The starting design is a helical minibinder of 91 residues, and modelling cannot place it on its target with any certainty. That target is the poly(3-hydroxyalkanoate) polymerase subunit PhaE from Nitrososphaerota, or possibly one domain of it. All structures and binding effects described here are computed, not measured.

Target sequence: MSGKPVALSSVGPMRNYANDLKKVVTEVIDSYDDMVEFNQRLAEYYKQLSETWVDAQKKVDAKSPSIPQDVENIEAYKRVWIDIFENDFTGLFDSEKFAQNYGKMVSAELELTKHWENILNVMLQAMKLPTRKEIDEVYKEMHELRRRVSKLEKKENEKNAA

Starting design: MSIKLMIKADKILIILFEVAKKEYGDGDDDDDEEFSSLIKLAEKEIELNDKLIEILENGDVDSEKAEEILKKLASNNAELIVAMRKIFFKR

Structure prediction before any mutation:
């Protein structure tokens, strides 16, 4: 017995493993530009949020250099804080700069999700596991089969009673 | 959301590479080293993405540390893709 046991390796789901692995690798390689784009846009997204936060806090500090200790002035400080932060973040979210970066980030995320779905589908097919659609079709066929079996059993009972 | 999906993809890649390493166990040491290198690169990407998630979930984004991790991720991704092309498509 000079070779490895061939019977198990030549039969079953592992027969096409190399081809399925290549399909997964191809999807990862094809997603590379989308991964880079998403990472760049994510970093820019957090930079825009951080800069807006810092700038808003500077505006608050310019109007209220110290945080008041009494209740009435603390409530006025809170209202100044909320008004400035709401205005600045609304300005950010409405800006073309934010919309362009956010749109590119979401587009890259959607493309990455498509690659992930393709990878998952290759893996499910390679393991001979049913997809959600195939499970739904089997469920529908099982319901129809149960109806047919019920009808046949009823006919058989009527036949025997005669 | 996308970061956790990339971690799941890396975990799947590690499983696939381990199985491929066993299936090519016909004594070619160069193939074993190449698959071991791919596994190490995928493990490194998981480690880097876990650190990035930790920074982002803490709500206090350290922009310098996040940029460092993103640079390491870009370098690791490029290395992984070059290695995968070499192993699966240029032989």
């Amino acid at each position: 017995m000079s070779g490895k046991p061939v019977a198990l390796s030549s039969v079953g789901p592992m027969r096409n493993y190399a081809n399925d692995l290549k399909k997964v690798v191809t999807e990862v390689i094809d997603s590379y530009d989308d991964m880079v784009e998403f990472n760049q846009r994510l970093a820019e997204y957090y930079k825009q949020l951080s800069e807006t936060w810092v700038d808003a806090q500077k505006k608050v500090d310019a109007k209220s250099p110290s945080i008041p200790q009494d209740v009435e002035n603390i409530e006025a400080y809170k209202r100044v804080w909320i008004d400035i932060f709401e205005n600045d973040f609304t300005g950010l979210f409405d800006s073309e700069k934010f919309a362009q970066n956010y749109g590119k980030m979401v587009s890259a995320e959607l493309e990455l999700t498509k690659h992930w779905e393709n990878i998952l589908n290759v893996m499910l097919q390679a393991m001979k596991l049913p997809t959600r659609k195939e499970i739904d079709e089997v469920y529908k066929e099982m319901h129809e089969l149960r109806r047919r079996v019920s009808k046949l059993e009823k006919k058989e009972n009527e036949k025997n009673a005669a | 959301m996308s970061i956790k999906l990339m971690i799941k993809a890396d975990k799947i890649l590690i499983i696939l590479f381990e199985v491929a390493k066993k299936e090519y166990g016909d004594g070619d040491d160069d193939d074993d080293e190449e698959f071991s290198s791919l596994i190490k690169l995928a493990e490194k990407e998981i480690e880097l993405n876990d650190k990035l998630i930790e920074i982002l979930e803490n709500g206090d984004v350290d922009s310098e540390k996040a940029e460092e991790i993103l640079k390491k991720l870009a370098s690791n991704n490029a290395e992984l893709i070059v290695a995968m092309r070499k192993i699966f498509f240029k032989r």

## L70E, M84Y and F89I

The binder's Leu70, Met84 and Phe89 lie in its third helix, with no assignable partners yet. With all three replaced, predicted binding deteriorates versus the starting design. The placement stays uncertain, so contacts cannot explain the loss, and the substitutions are dropped.

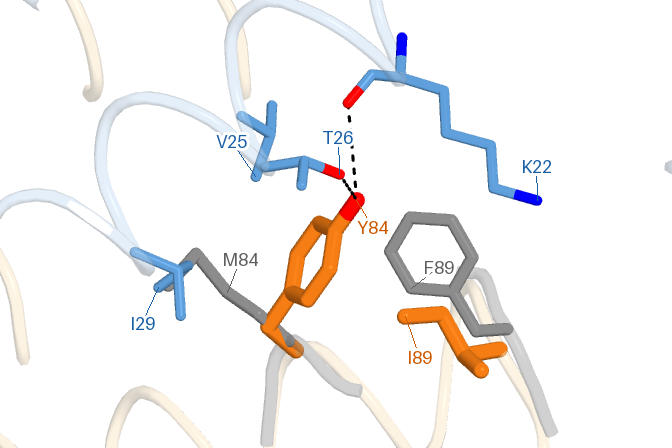
M84Y and F89I near target Lys22, Val25, Thr26 and Ile29, with the old binder laid onto the new pose, old side chains gray, new ones orange and target residues blue. Dashes in these pictures mark polar contacts in a single prediction; the text counts only contacts that most of the models share.

## L5W, F17I and F89V

This variant changes the binder's Leu5 and Phe17 in the first helix and Phe89 in the third, none with known partners. It is predicted to bind about as well as the starting design. Reshuffling these hydrophobic side chains yields no dependable pose and is not carried forward.

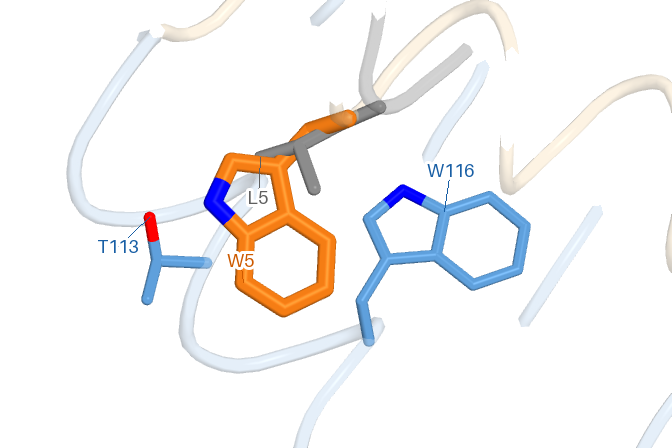
L5W near target Thr113 and Trp116.

## F89H

Here the binder's Phe89 alone changes, to a smaller, more polar ring. Relative to the starting design, modelled binding deteriorates. Hydrophobic character may matter here, though there is no reliable pose to confirm it. Phe89 stays.

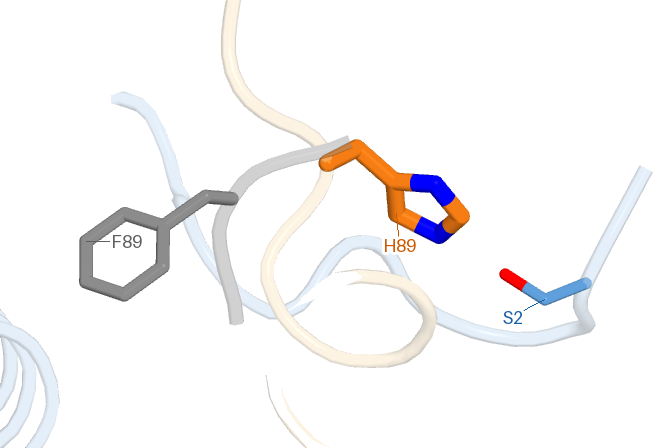
F89H near target Ser2, with the old binder laid onto the new pose.

## L56V, A78L and M84A

The binder's Leu56, in the second helix, and Met84 shrink while Ala78 grows; their partners are still undefined. With these substitutions introduced, predicted affinity falls. The pose remains unresolved and no single change can be blamed, so the starting design remains the current lead.

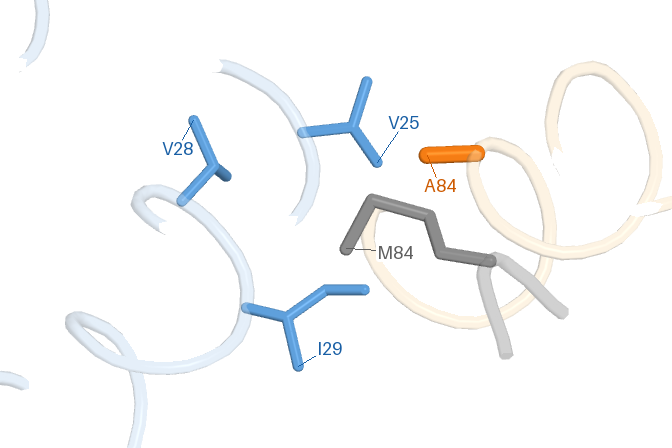
M84A near target Val25, Val28 and Ile29.

## S63L

The binder's Ser63 is a small polar residue early in the third helix, without identifiable contacts. For this binder, S63L is predicted to help binding greatly. A well-defined pose appears, with Leu63 resting against the target's Tyr46, Leu49 and Ser50. Leucine probably anchors the helix by covering a largely nonpolar patch that serine cannot. This variant becomes the current lead.

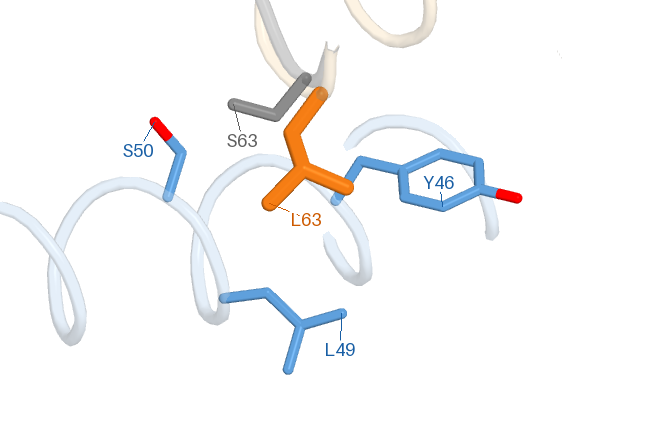
S63L with target Tyr46, Leu49 and Ser50, the old binder laid onto the new pose.

## E67R

One helical turn along, the binder's Glu67 touches target Ala43 and Lys47. On changing it to arginine, computed binding deteriorates versus the current lead. Arg67 also reaches target Tyr46, but the pose shifts and binder Asn77 loses its hydrogen bond to target Asn39. A long, positive side chain may fit poorly beside the target's lysine. The substitution is discarded.

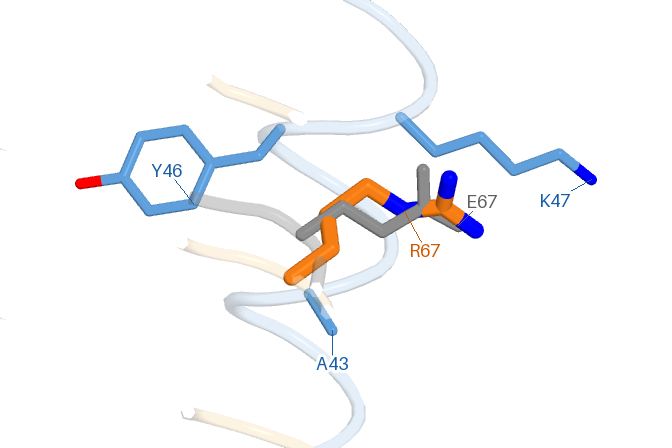
E67R with target Ala43, Tyr46 and Lys47.

## L56I

The binder's Leu56 leans on target Tyr46 from the second helix. Variant L56I behaves as a weaker binder in the predictions. Ile56 only grazes the tyrosine, and the binder moves. Isoleucine branches closer to the backbone, which probably costs it the reach to the ring. Leu56 is retained.

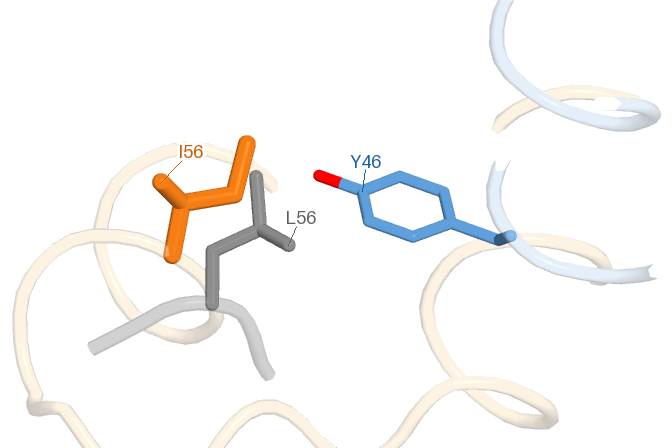
L56I with target Tyr46.

## L70M

The binder's Leu70 nestles among target Asn39, Leu42, Ala43 and Tyr46. With methionine in its place, predicted binding deteriorates sharply relative to the current lead. Met70 keeps only Leu42 and Ala43, and in the shifted pose binder Asp10 and Glu45 lose their hydrogen bonds to target Tyr32. A slender, flexible chain seems to fill this site poorly, and it is not kept.

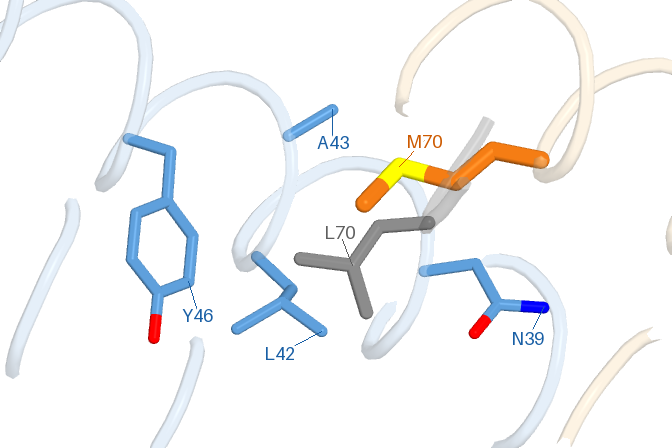
L70M with target Asn39, Leu42, Ala43 and Tyr46.

## L70D

The same binder leucine, spanning target Asn39 to Tyr46, now becomes aspartate. With L70D introduced, modelled affinity falls steeply. Asp70 touches only target Leu42, the pose moves, and binder Asp10 again loses its bond to target Tyr32. Aspartate is likely too short, and its charge costly to bury. The current lead stands.

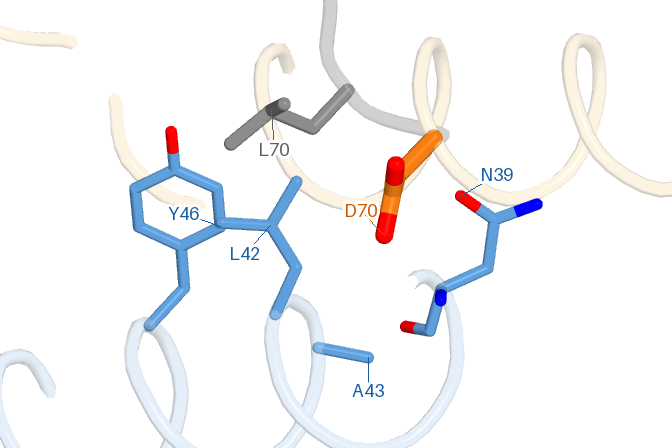
L70D with target Asn39, Leu42, Ala43 and Tyr46.

## K11P, E18Y and M84F

The binder's Lys11 and Glu18 make no lasting target contact, while its Met84 lies against target Val25, Val28 and Ile29. Together, these substitutions are predicted to hinder binding severely. Phe84 trades Val25 for target Tyr32 as the pose shifts, and Pro11 and Tyr18 find no steady partner. Proline could disrupt the first helix, but its effect is not isolated. All three are dropped.

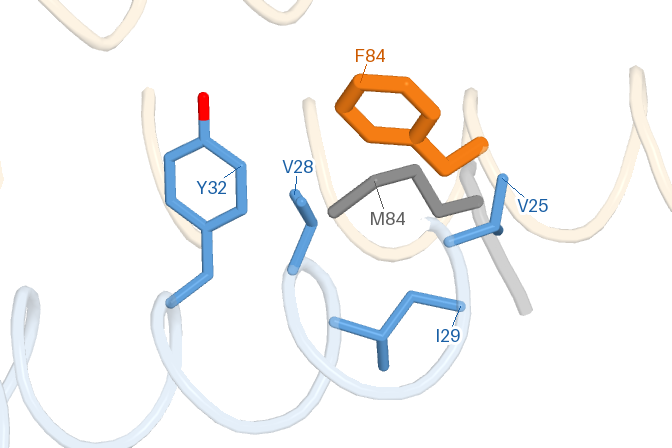
M84F with target Val25, Val28, Ile29 and Tyr32.

## S2I and A78L

The binder's Ser2 has no steady partner, and its Ala78 just brushes target Val36. With both enlarged, predicted binding improves over the current lead. In a shifted pose, Ile2 meets target Phe38 and Leu112, and Leu78 settles against Val36. Both plausibly bury more nonpolar surface, though their shares cannot be separated. The pair is carried forward.

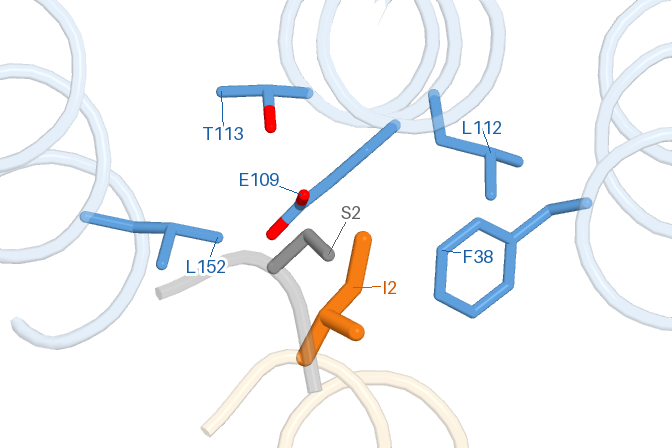
S2I with target Phe38, Glu109, Leu112, Thr113 and Leu152.

## E67S

The binder's Glu67, still beside target Ala43 and Lys47, is shortened to serine. Variant E67S behaves as an improved binder in the model. Ser67 hydrogen-bonds to the backbone of Ala43, and binder Leu16 gains a backbone hydrogen bond to target Tyr17. Given the arginine result, this spot seems to suit a small polar group that lets the helices sit close. Ser67 joins the current lead.

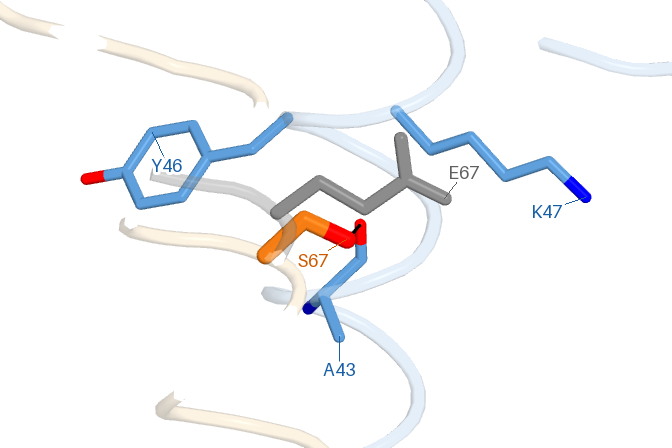
E67S with target Ala43, Tyr46 and Lys47.

## L5Q, L70H and A74S

The binder's Leu5 touches target Trp116, its Leu70 contacts Asn39, Leu42, Ala43 and Tyr46, and its Ala74 skims Val36, Asn39 and Gln40. After all three turn polar, computed binding improves relative to the current lead.

Gln5 stays against Trp116. His70 hydrogen-bonds to Asn39 while keeping leucine's other partners, and Ser74 bonds to the backbone of Val36. Unlike methionine or aspartate, histidine spans the whole site, so shape may matter more here than hydrophobicity alone. No substitution can be credited individually, and all three are kept.

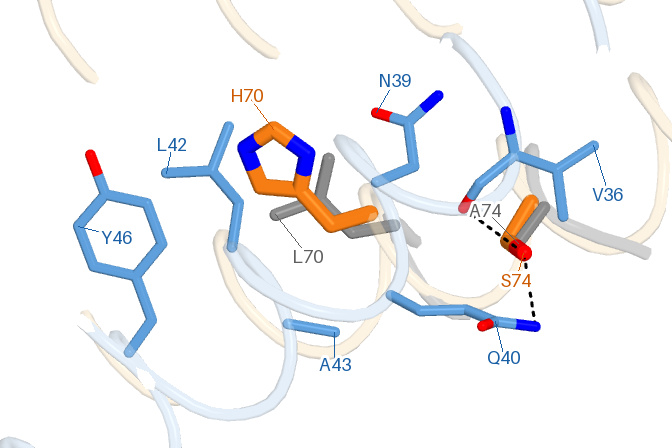
L70H and A74S with target Val36, Asn39, Gln40, Leu42, Ala43 and Tyr46.

## R85K

The binder's Arg85 lies against target Ile29. With R85K introduced, predicted affinity holds about steady. Lys85 makes the same contact, probably because either residue offers a long aliphatic stem. The current lead keeps arginine.

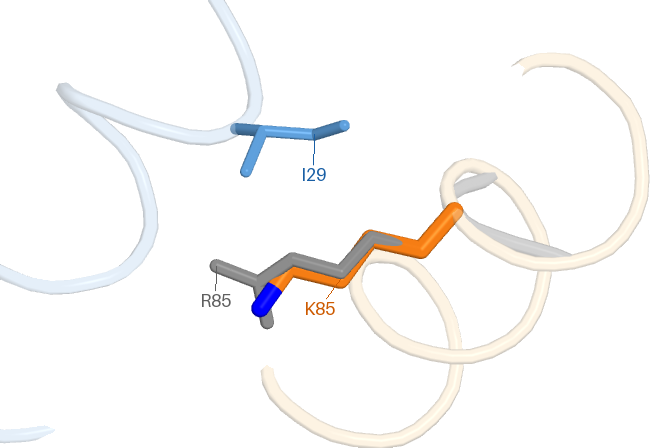
R85K with target Ile29, the old binder laid onto the new pose.

## M6Q, A9L and L16M

In the binder's first helix, Met6 touches target Met35 and Phe38, Ala9 touches Trp116, and Leu16 contacts Tyr17, Leu21, Met123 and Met127. For this binder, the three substitutions are predicted to be roughly neutral.

Gln6 gives up Phe38 but hydrogen-bonds to target Tyr32, and Leu9 adds Tyr32 and Met123. Met16 keeps the backbone bond to Tyr17 and gains target Val24, but no longer rests against Tyr17 or Met123. Gains and losses may cancel, and the variant is not adopted.

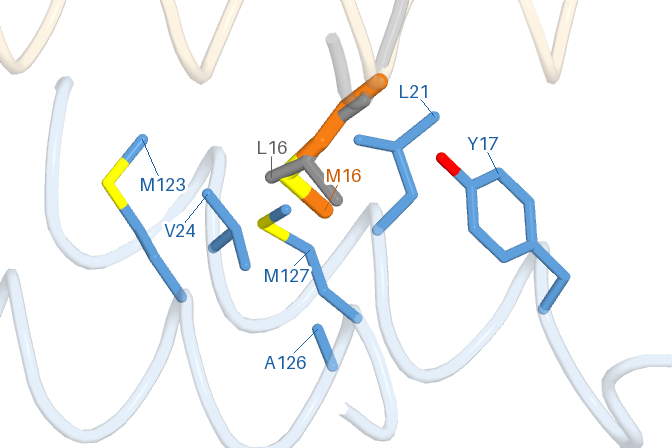
L16M with target Tyr17, Leu21, Val24, Met123, Ala126 and Met127.

## K90G

The binder's Lys90, in the loop after the third helix, has no persistent partner. On changing it to glycine, modelled binding is about level with the current lead. Gly90 makes only glancing contact with target Gly3 and Pro5, while other contacts rearrange around target Tyr17. The position appears peripheral, and lysine stays.

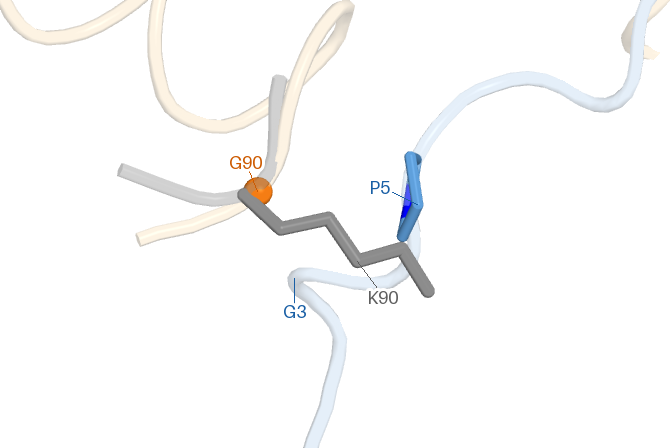
K90G near target Gly3 and Pro5, with the old binder laid onto the new pose.

## A66L and L80I

The binder's Ala66 sits against target Tyr46, and its Leu80 against target Tyr32. The variant with A66L and L80I is predicted to be a much weaker binder. Both new residues keep those partners, but the pose shifts and binder Ile12 and Leu13 lose target Met123. Extra bulk at 66 may push the helices apart, or branching at 80 may alter the fit. Neither substitution is kept.

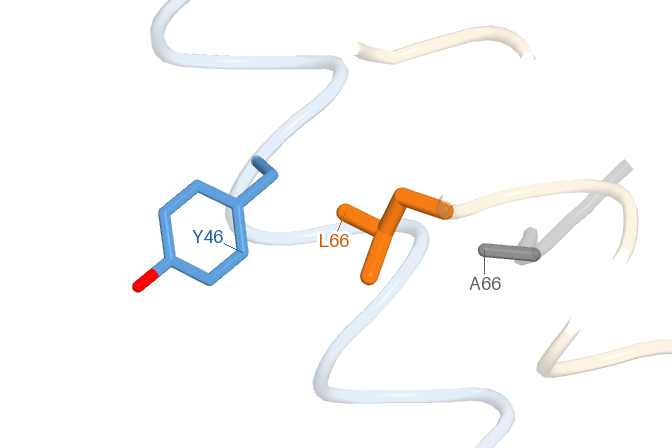
A66L with target Tyr46.

## What this target wants

The best design carries S2I, L5Q, S63L, E67S, L70H, A74S and A78L. It has a well-defined modelled interface and is predicted to bind far better than the starting design.

Final design: MIIKQMIKADKILIILFEVAKKEYGDGDDDDDEEFSSLIKLAEKEIELNDKLIEILENGDVDLEKASEIHKKLSSNNLELIVAMRKIFFKR

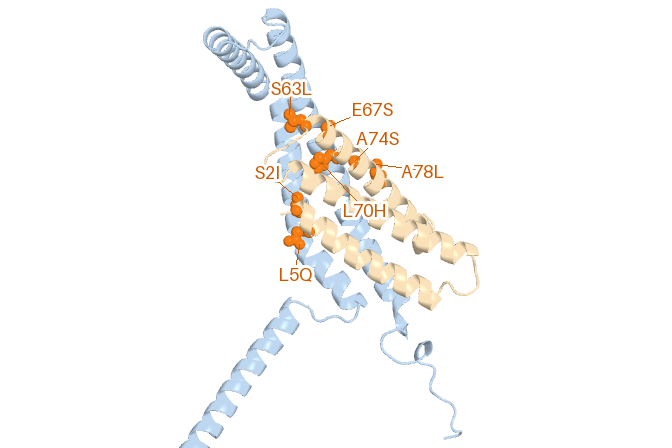
The final complex, with the target pale blue, the binder pale orange and side chains that differ from the start as orange spheres.

The predictions favor a binder that lays its first and third helices along the target's largely nonpolar helical face. The clearest single gain is leucine at binder position 63, against target Tyr46, Leu49 and Ser50. Nearby, they favor leucine at 56, a small polar residue at 67, and a side chain at 70 that spans target Asn39 to Tyr46, as leucine and histidine do. Binder His70, Ser74 and Asn77 supply hydrogen bonds around target Val36 and Asn39.

The rest of the modelled interface is mostly hydrophobic. Binder Leu78, Leu80, Ile81, Met84, Phe88 and Phe89 cover the target from Leu21 to Val36. In the first helix, Ile2 and Met6 meet target Phe38, while Ile12, Leu13 and Leu16 gather around target Met123 and Asp10 hydrogen-bonds to target Tyr32.

The predictions argue against isoleucine at binder position 56, arginine at 67, methionine or aspartate at 70, and histidine at 89. Proline in the first helix, replacing Met84, added bulk at 66 and isoleucine at 80 also merit caution, though each is tested only alongside other substitutions.